# Reading the interface between a minibinder and a phasin

The surface this binder covers is a largely helical stretch of a TIGR01841 family phasin, where alanines, leucines and aromatic rings lie among polar and charged side chains. The binder has 63 residues and lays two helices, joined by a loop, against it. None of these designs has been made or tested, so every structure and binding effect is a computed prediction.

Target sequence: MADSAETVKKTVEQTAAKAKAQAAEFQAAGANAFREGIEKSVASLGELNAHSKKNLDAMVESATVAQKGAEALSQQALGFAKSAWEDGVAASKELSTARSVQEFFELQTNWAKKSMERYMSEMTRTNEIVTATVKDSLKPINERVTASVETFQAAR

Starting binder: SLKKILTAQTVLDNAQQAVGILDEVVEVAKGSPRGPEVRREARELARTITREAEELIDEILEN

The two are predicted to dock like this:
């Protein structure tokens, strides 16, 4: 909530102002070290706000990639269902032309093998899309995790 | 005859498989920005496949 973040920033700025006013009452070396510490604390809060926006942008980008992947999967499956049905109708007409029970069985066996191959190919293609979508959707988030770890390590 | 029955069964199996895939499309599309359009197309195609299958089975069994 924006009011909470502004309240925290204002409180730190007020504390820093008090510390600077009190510096004249301290020994010169001690007062300067105290003042510098307060100024670093205020700067650190500004950096956290910038990182929060970058994290939100990464989440939006990731969600956008995921939504496009879901749409691609849906369109591919819809097209597969239509083409599988059309090919199945054609196969059924071929079965109608069989001249013997043996010929019918051979035609149906061949169609079953082709149908299995088409189904397995579709599953492979679907898995490739799912895998790529998951990888791409996680990429902006992984980059923010790496950046956040490097920031924490540098602040040590 | 046996050929007619087996051919009709093949049509039914293919229709059930295709409609099953379209049911999955409807579920996957729920979270998509174009989800309502894709879901509508999938349902229309499922109805078309069901109608065409019934017509083809009737034709096969009568010939």
């Amino acid at each position: 909530m924006a009011d909470s973040a502004e309240t925290v920033k204002k409180t730190v700025e007020q504390t820093a102002a008090k510390a600077k006013a009190q510096a004249a009452e301290f020994q010169a070396a001690g007062a300067n070290a105290f003042r510098e510490g307060i100024e670093k604390s205020v700067a650190s809060l500004g950096e956290l706000n910038a990182h929060s926006k970058k994290n939100l942008d990464a989440m939006v980008e990731s969600a956008t990639v995921a939504q496009k992947g879901a749409e691609a999967l849906s369109q591919q499956a819809l097209g597969f269902a239509k083409s599988a049905w059309e090919d199945g109708v054609a196969a059924s007409k071929e079965l109608s032309t069989a001249r013997s029970v043996q010929e019918f069985f051979e035609l149906q066996t061949n169609w079953a093998k082709k149908s299995m191959e088409r189904y397995m190919s579709e599953m492979t293609r679907t898995n490739e899309i799912v895998t790529a979508t998951v990888k791409d959707s996680l990429k902006p988030i992984n980059e923010r995790v790496t950046a956040s770890v490097e920031t924490f390590q540098a602040a040590r | 005859s046996l050929k007619k029955i087996l051919t009709a069964q093949t049509v039914l199996d293919n229709a059930q498989q295709a409609v099953g895939i379209l049911d999955e499309v409807v579920e996957v599309a729920k979270g998509s920005p174009r989800g309502p359009e894709v879901r509508r197309e999938a349902r229309e195609l499922a109805r078309t496949i069901t109608r065409e299958a019934e017509e083809l089975i009737d034709e096969i069994l009568e010939n």

Each variant is built on the best binder so far, the template, and compared with it. Mutations always refer to the binder.

## 1. A15V and I21V

Is there any binding benefit from A15V with I21V? None: the pair is predicted to be a large liability. In the template's first helix, A15 rests against target W85, and I21 against target F80 and A81. The variant cannot be placed reliably on the target. Valine may crowd the first site or underfill the second, but we cannot separate the two effects.

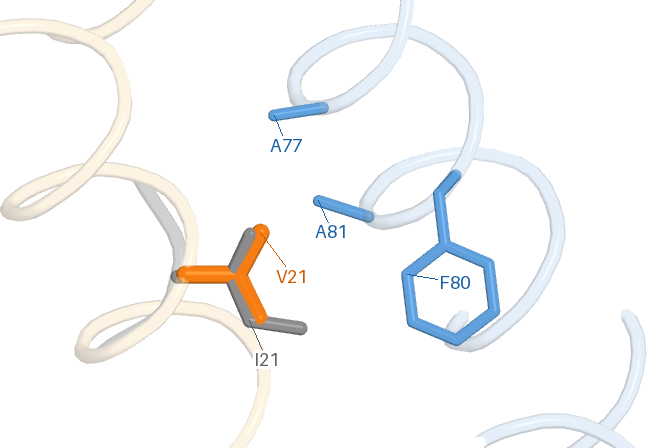
I21V on the template's pose near target A77, F80 and A81, with the old side chain gray, the new one orange and target residues blue. Dashes in these pictures mark polar contacts in a single prediction; only those that persist from model to model count as bonds in the text.

## 2. R34S

Does R34S favour binding or disfavour it? Neither, the prediction suggests. R34, in the binder's loop, forms a salt bridge with target E71. Serine still touches that glutamate and hydrogen-bonds to it in a shifted pose, so one polar interaction may stand in for another. The template keeps arginine.

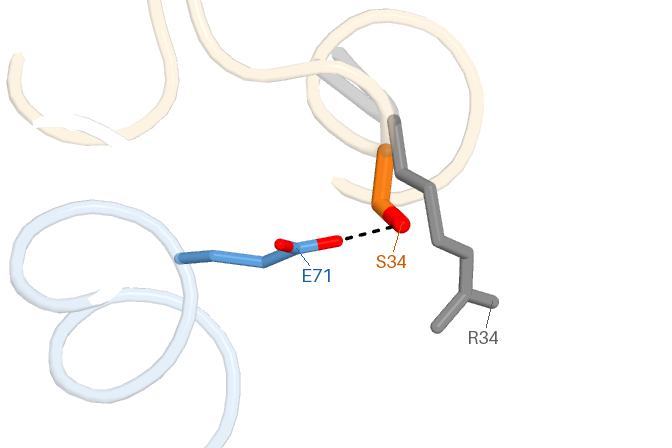
R34S beside target E71, with the old binder laid onto the new pose.

## 3. L22W

If we introduce L22W, should we expect the binder to improve? No, expect a steep decline. L22 on the first helix meets target L78 and A81, whereas the tryptophan variant finds no convincing bound arrangement. A rigid double ring is probably too bulky for a space that suits leucine.

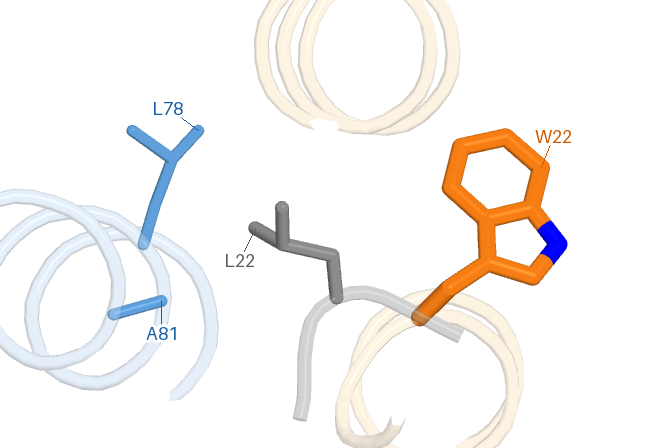
L22W on the template's pose, near target L78 and A81.

## 4. V28F

Is V28F likely to harm binding? No, it is predicted to help greatly. V28 on the first helix only grazes target A70 and S74, while phenylalanine reaches target A31, F34, A70 and L73. The ring plausibly buries a hydrophobic patch that valine is too short to cover. This variant becomes the template.

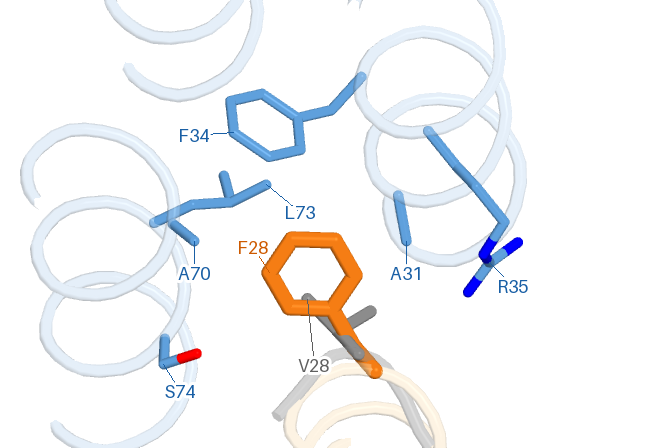
V28F among target A31, F34, A70 and L73, with the old binder laid onto the new pose.

## 5. K3L

Would K3L leave the binder holding the target any differently? No, predicted binding is essentially unchanged. Early in the first helix, K3 hydrogen-bonds to the backbone of target S96 and A98 and touches target F104. Leucine instead lies against target R99, S100, V101 and F104, apparently an even trade of hydrogen bonds for packing. Lysine stays.

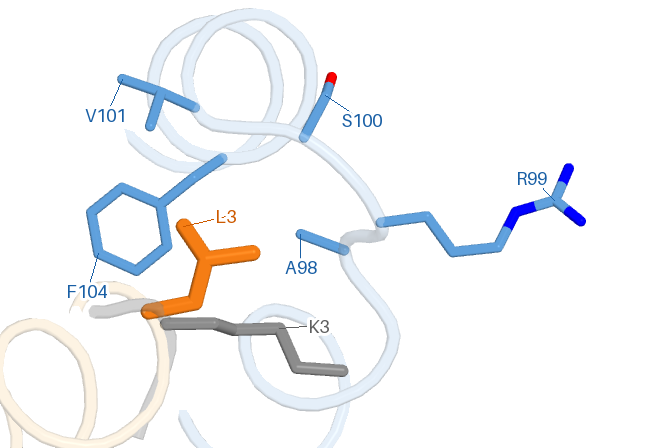
K3L near target R99, S100, V101 and F104, with the old binder laid onto the new pose.

## 6. L45W

Which binds more strongly, the L45W variant or the template? The template, by prediction. On the second helix, both leucine and tryptophan lean on target K82, so the larger side chain gains no new partner. The contacts do not explain why it does worse.

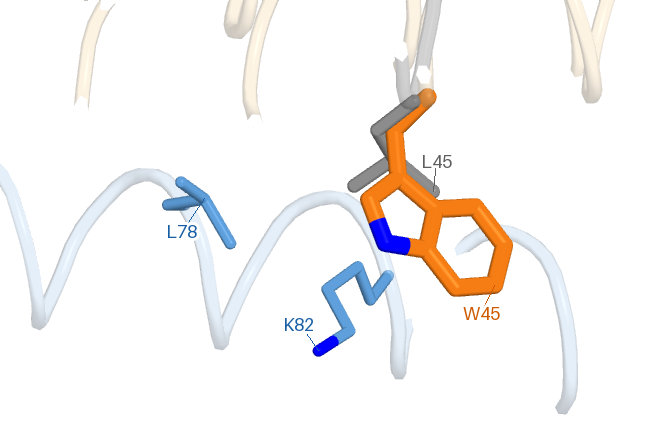
L45W beside target L78 and K82.

## 7. I49A

Does binding gain anything from I49A? Nothing: a severe loss is predicted. I49 on the second helix presses against target W85, and with alanine the binder has no dependable placement. Trimming the side chain to a methyl group probably removes hydrophobic support that the target's broad ring needs.

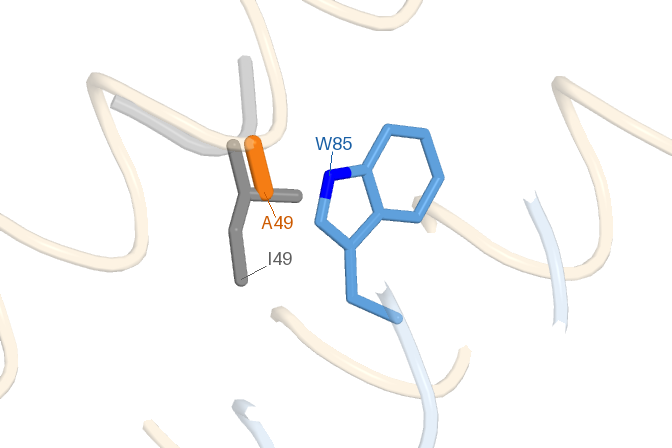
I49A beside target W85.

## 8. N14W and F28W

Do N14W and F28W together favour binding or disfavour it? They strongly disfavour it in the model. On the first helix, N14 touches target W85 and hydrogen-bonds to target K20, while W14 meets target D87 and G88 instead. Binder W28 leaves the hydrophobic patch for target S74, and the pose shifts. The extra bulk may push the helix out of register, though neither mutation can be blamed alone.

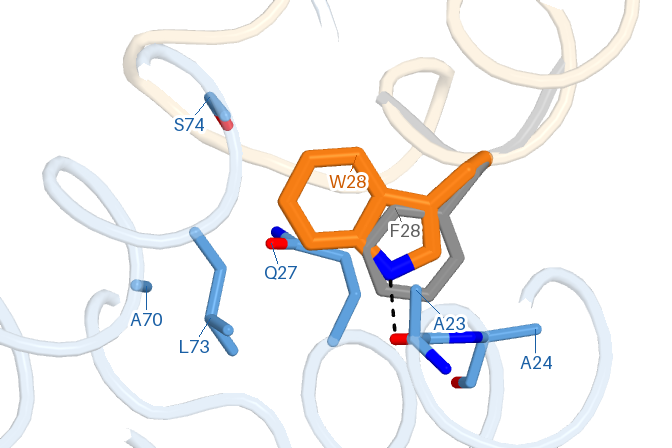
F28W near target A70, L73 and S74, with the old binder laid onto the new pose.

## 9. L22Q and R34F

Should we expect improvement from L22Q with R34F? No, expect a large decline. Binder Q22 keeps target L78 but loses target A81. In the loop, the new phenylalanine touches target Q67, A70 and E71 without the salt bridge, and binder E37 comes near the like-charged target E71. Both a polar amide in a hydrophobic site and charge repulsion could contribute.

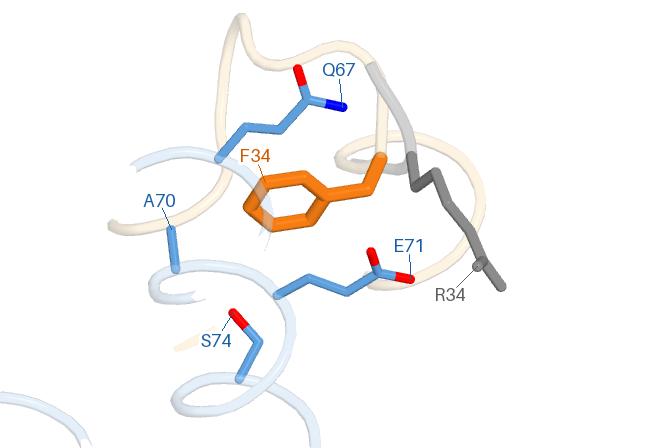
R34F near target Q67, A70, E71 and S74.

## 10. E24M and A53L

Are E24M and A53L likely to be harmful? Yes, the pair is predicted to be very harmful. E24 on the first helix touches target A28, whereas methionine finds no steady partner. On the second helix, L53 meets target W85 as alanine does, but binder V11 loses that ring and binder T7 loses target S92. Leucine may disturb the packing there, although its effect is not isolated.

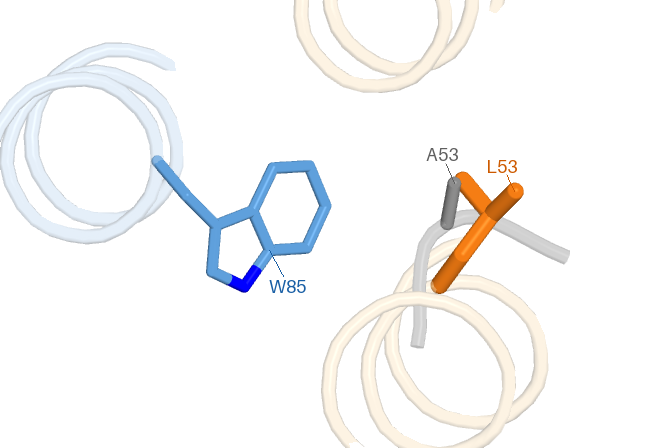
A53L beside target W85.

## 11. N14G

Would N14G change how well the binder holds on? Yes, it is expected to bind far more weakly. Glycine gives up asparagine's hydrogen bond to target K20 and scarcely reaches target W85. Glycine also tends to destabilise helices, so lost packing and a looser backbone are both plausible causes.

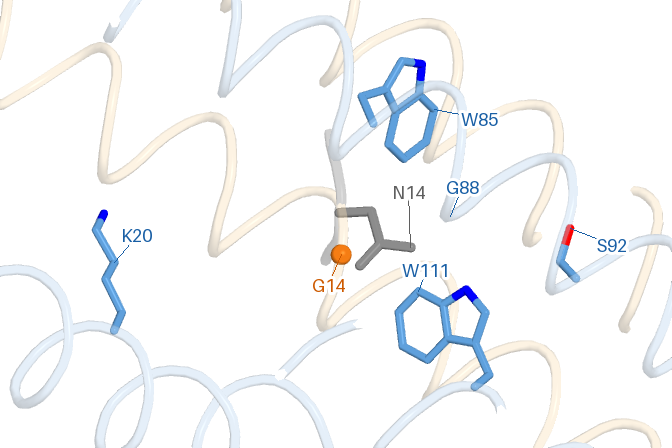
N14G near target K20, W85 and W111.

## 12. E41M

Rank E41M against the template: which binds more strongly? The template comes out ahead in the prediction. Glutamate and methionine at this second-helix position both touch target L78. Elsewhere, binder V25 gains target L78 and binder Q17 loses target Y119. These exchanges offer no clear reason for the decline.

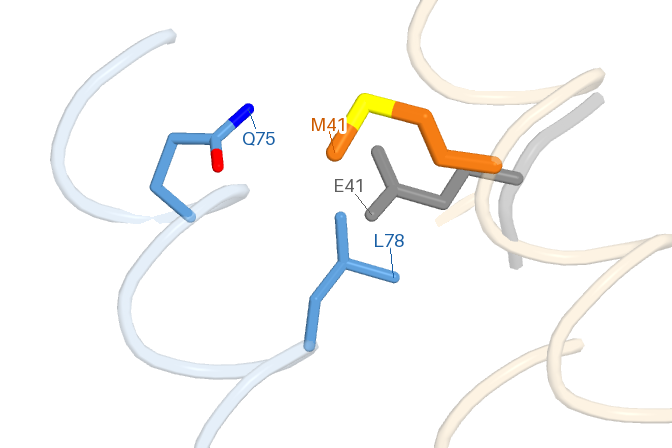
E41M beside target Q75 and L78.

## 13. L6W

Is there any benefit in L6W? None: it is a major predicted liability. L6 on the first helix contacts target K9, F104 and F105, and tryptophan retains only F104. Aromatic neighbours might seem to invite another ring, but the smaller, more flexible leucine seems to fit them better.

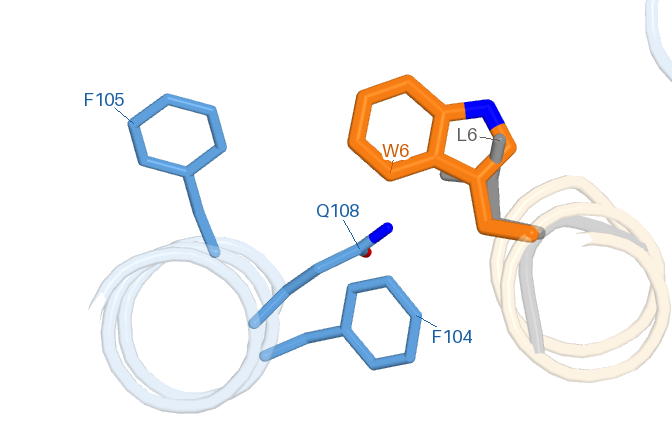
L6W near target F104, F105 and Q108, with the old binder laid onto the new pose.

## 14. V25W

Does V25W work for binding or against it? Heavily against it, the model suggests. V25 on the first helix sits against target A77, and with tryptophan no trustworthy complex emerges. Valine facing alanine implies closely spaced helices, probably with little room for a large ring.

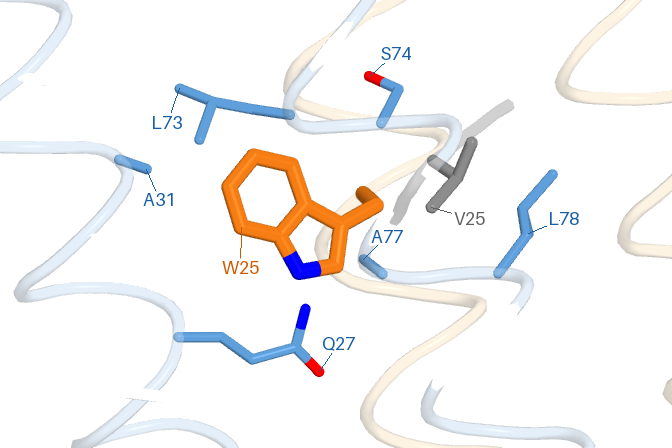
V25W among target L73, S74, A77 and L78.

## 15. T7V

If we introduce T7V, should the binder improve? No, expect no meaningful change. T7 on the first helix touches target S92. Valine, similar in shape but lacking the hydroxyl, keeps that contact and adds target L95. Losses elsewhere, including binder F28 against target A31, may offset the gain. Threonine stays.

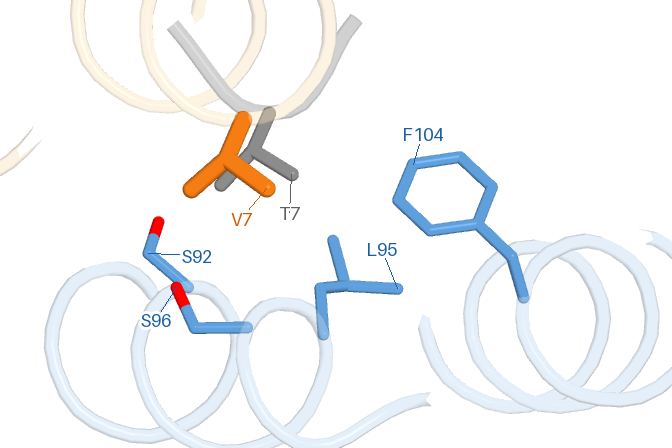
T7V near target S92, L95, S96 and F104.

## 16. T7I and N14T

Is T7I with N14T likely to hurt binding? No, the pair is predicted to be neutral. Binder I7 extends beyond target S92 to L95, S96 and F104. Binder T14 keeps target W85 but lacks the hydrogen bond to target K20. Either both mutations are mild or their effects cancel, and neither is carried forward.

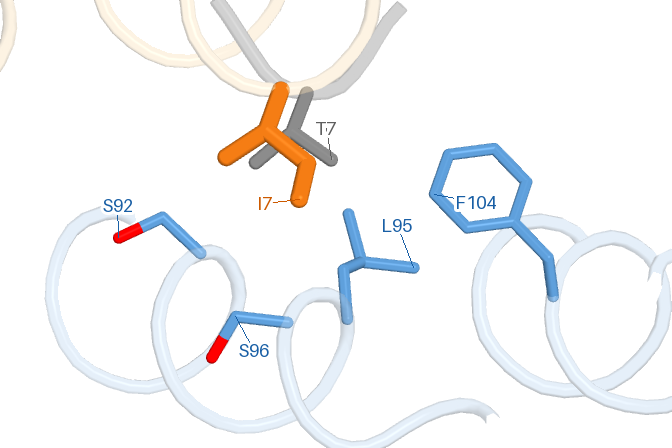
T7I near target S92, L95, S96 and F104.

## 17. F28M

Would the F28M variant bind any differently from the template? Yes, more weakly, by prediction. Methionine keeps target L73 and picks up Q27 and S74, but loses target A31, F34 and A70. Hydrophobicity alone seems insufficient here, and a flat phenyl ring probably covers the patch better than a flexible chain.

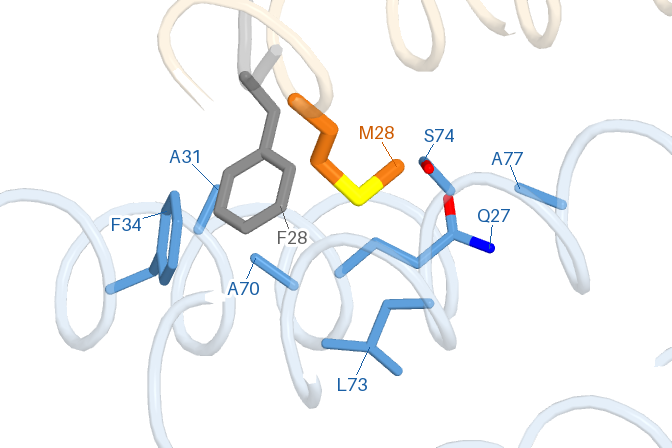
F28M among target Q27, A31, F34, A70, L73 and S74.

## 18. S32L and V38I

Set S32L with V38I against the template: which binds more strongly? The variant is predicted to be stronger. In the loop, S32 has no steady partner, while leucine lies against target A70 and E71. On the second helix, V38 only brushes the target, while isoleucine settles against target E71 and S74. Binder R34 exchanges its salt bridge with target E71 for a backbone hydrogen bond. Added packing plausibly explains the gain, with credit belonging to the pair, and both mutations enter the template.

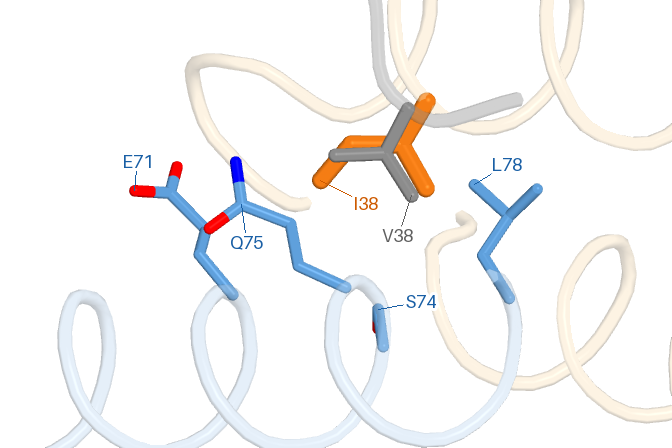
V38I near target E71, S74, Q75 and L78.

## 19. L45I

Does L45I bring any binding benefit? No benefit and no harm are predicted. Isoleucine loses leucine's steady contact with target K82, while binder V25 and E41 gain contact with target L78. Either those gains compensate or the lost contact matters little. Leucine stays.

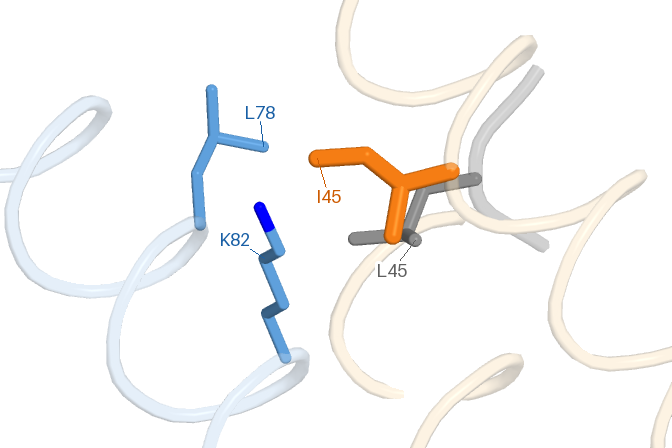
L45I beside target L78 and K82.

## What this target wants from a binder

The best design is variant 18, carrying V28F, S32L and V38I. Its predicted binding is far better than that of the starting binder, and its interface is modelled with confidence.

Final binder: SLKKILTAQTVLDNAQQAVGILDEVVEFAKGLPRGPEIRREARELARTITREAEELIDEILEN

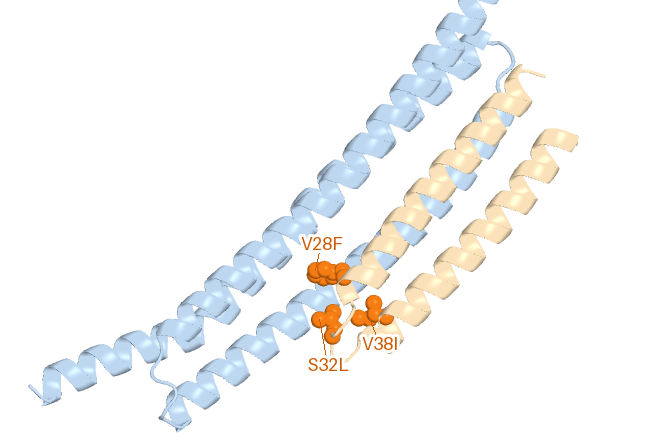
The final complex, with the target pale blue, the binder pale orange and the side chains changed by V28F, S32L and V38I as orange spheres.

The predictions favour hydrophobic side chains sized to their sites. The clearest case is binder position 28, where phenylalanine covers target F34, A70 and L73 and outperforms valine and methionine. Nearby, binder L32 and I38 are favoured as a pair around target E71.

Target W85 is the centre of another cluster, surrounded by binder V11, N14, A15, I49, E52 and A53. Here the predictions favour keeping isoleucine's bulk at 49 and a modest side chain at 14 that still reaches the ring. Alanine is the safer choice at 15 and 53, although larger residues there appear only in paired mutations. Along the first helix, binder L6, I21, L22 and V25 supply aliphatic packing worth preserving.

Binder positions 3, 7 and 34 allow some latitude, and 45 accepts isoleucine. The predictions argue against glycine at 14, methionine at 41, alanine at 49, and tryptophan at 6, 22, 25 or 45. Added bulk is favoured where side chains fall short of the target, and is usually disfavoured where they already fit.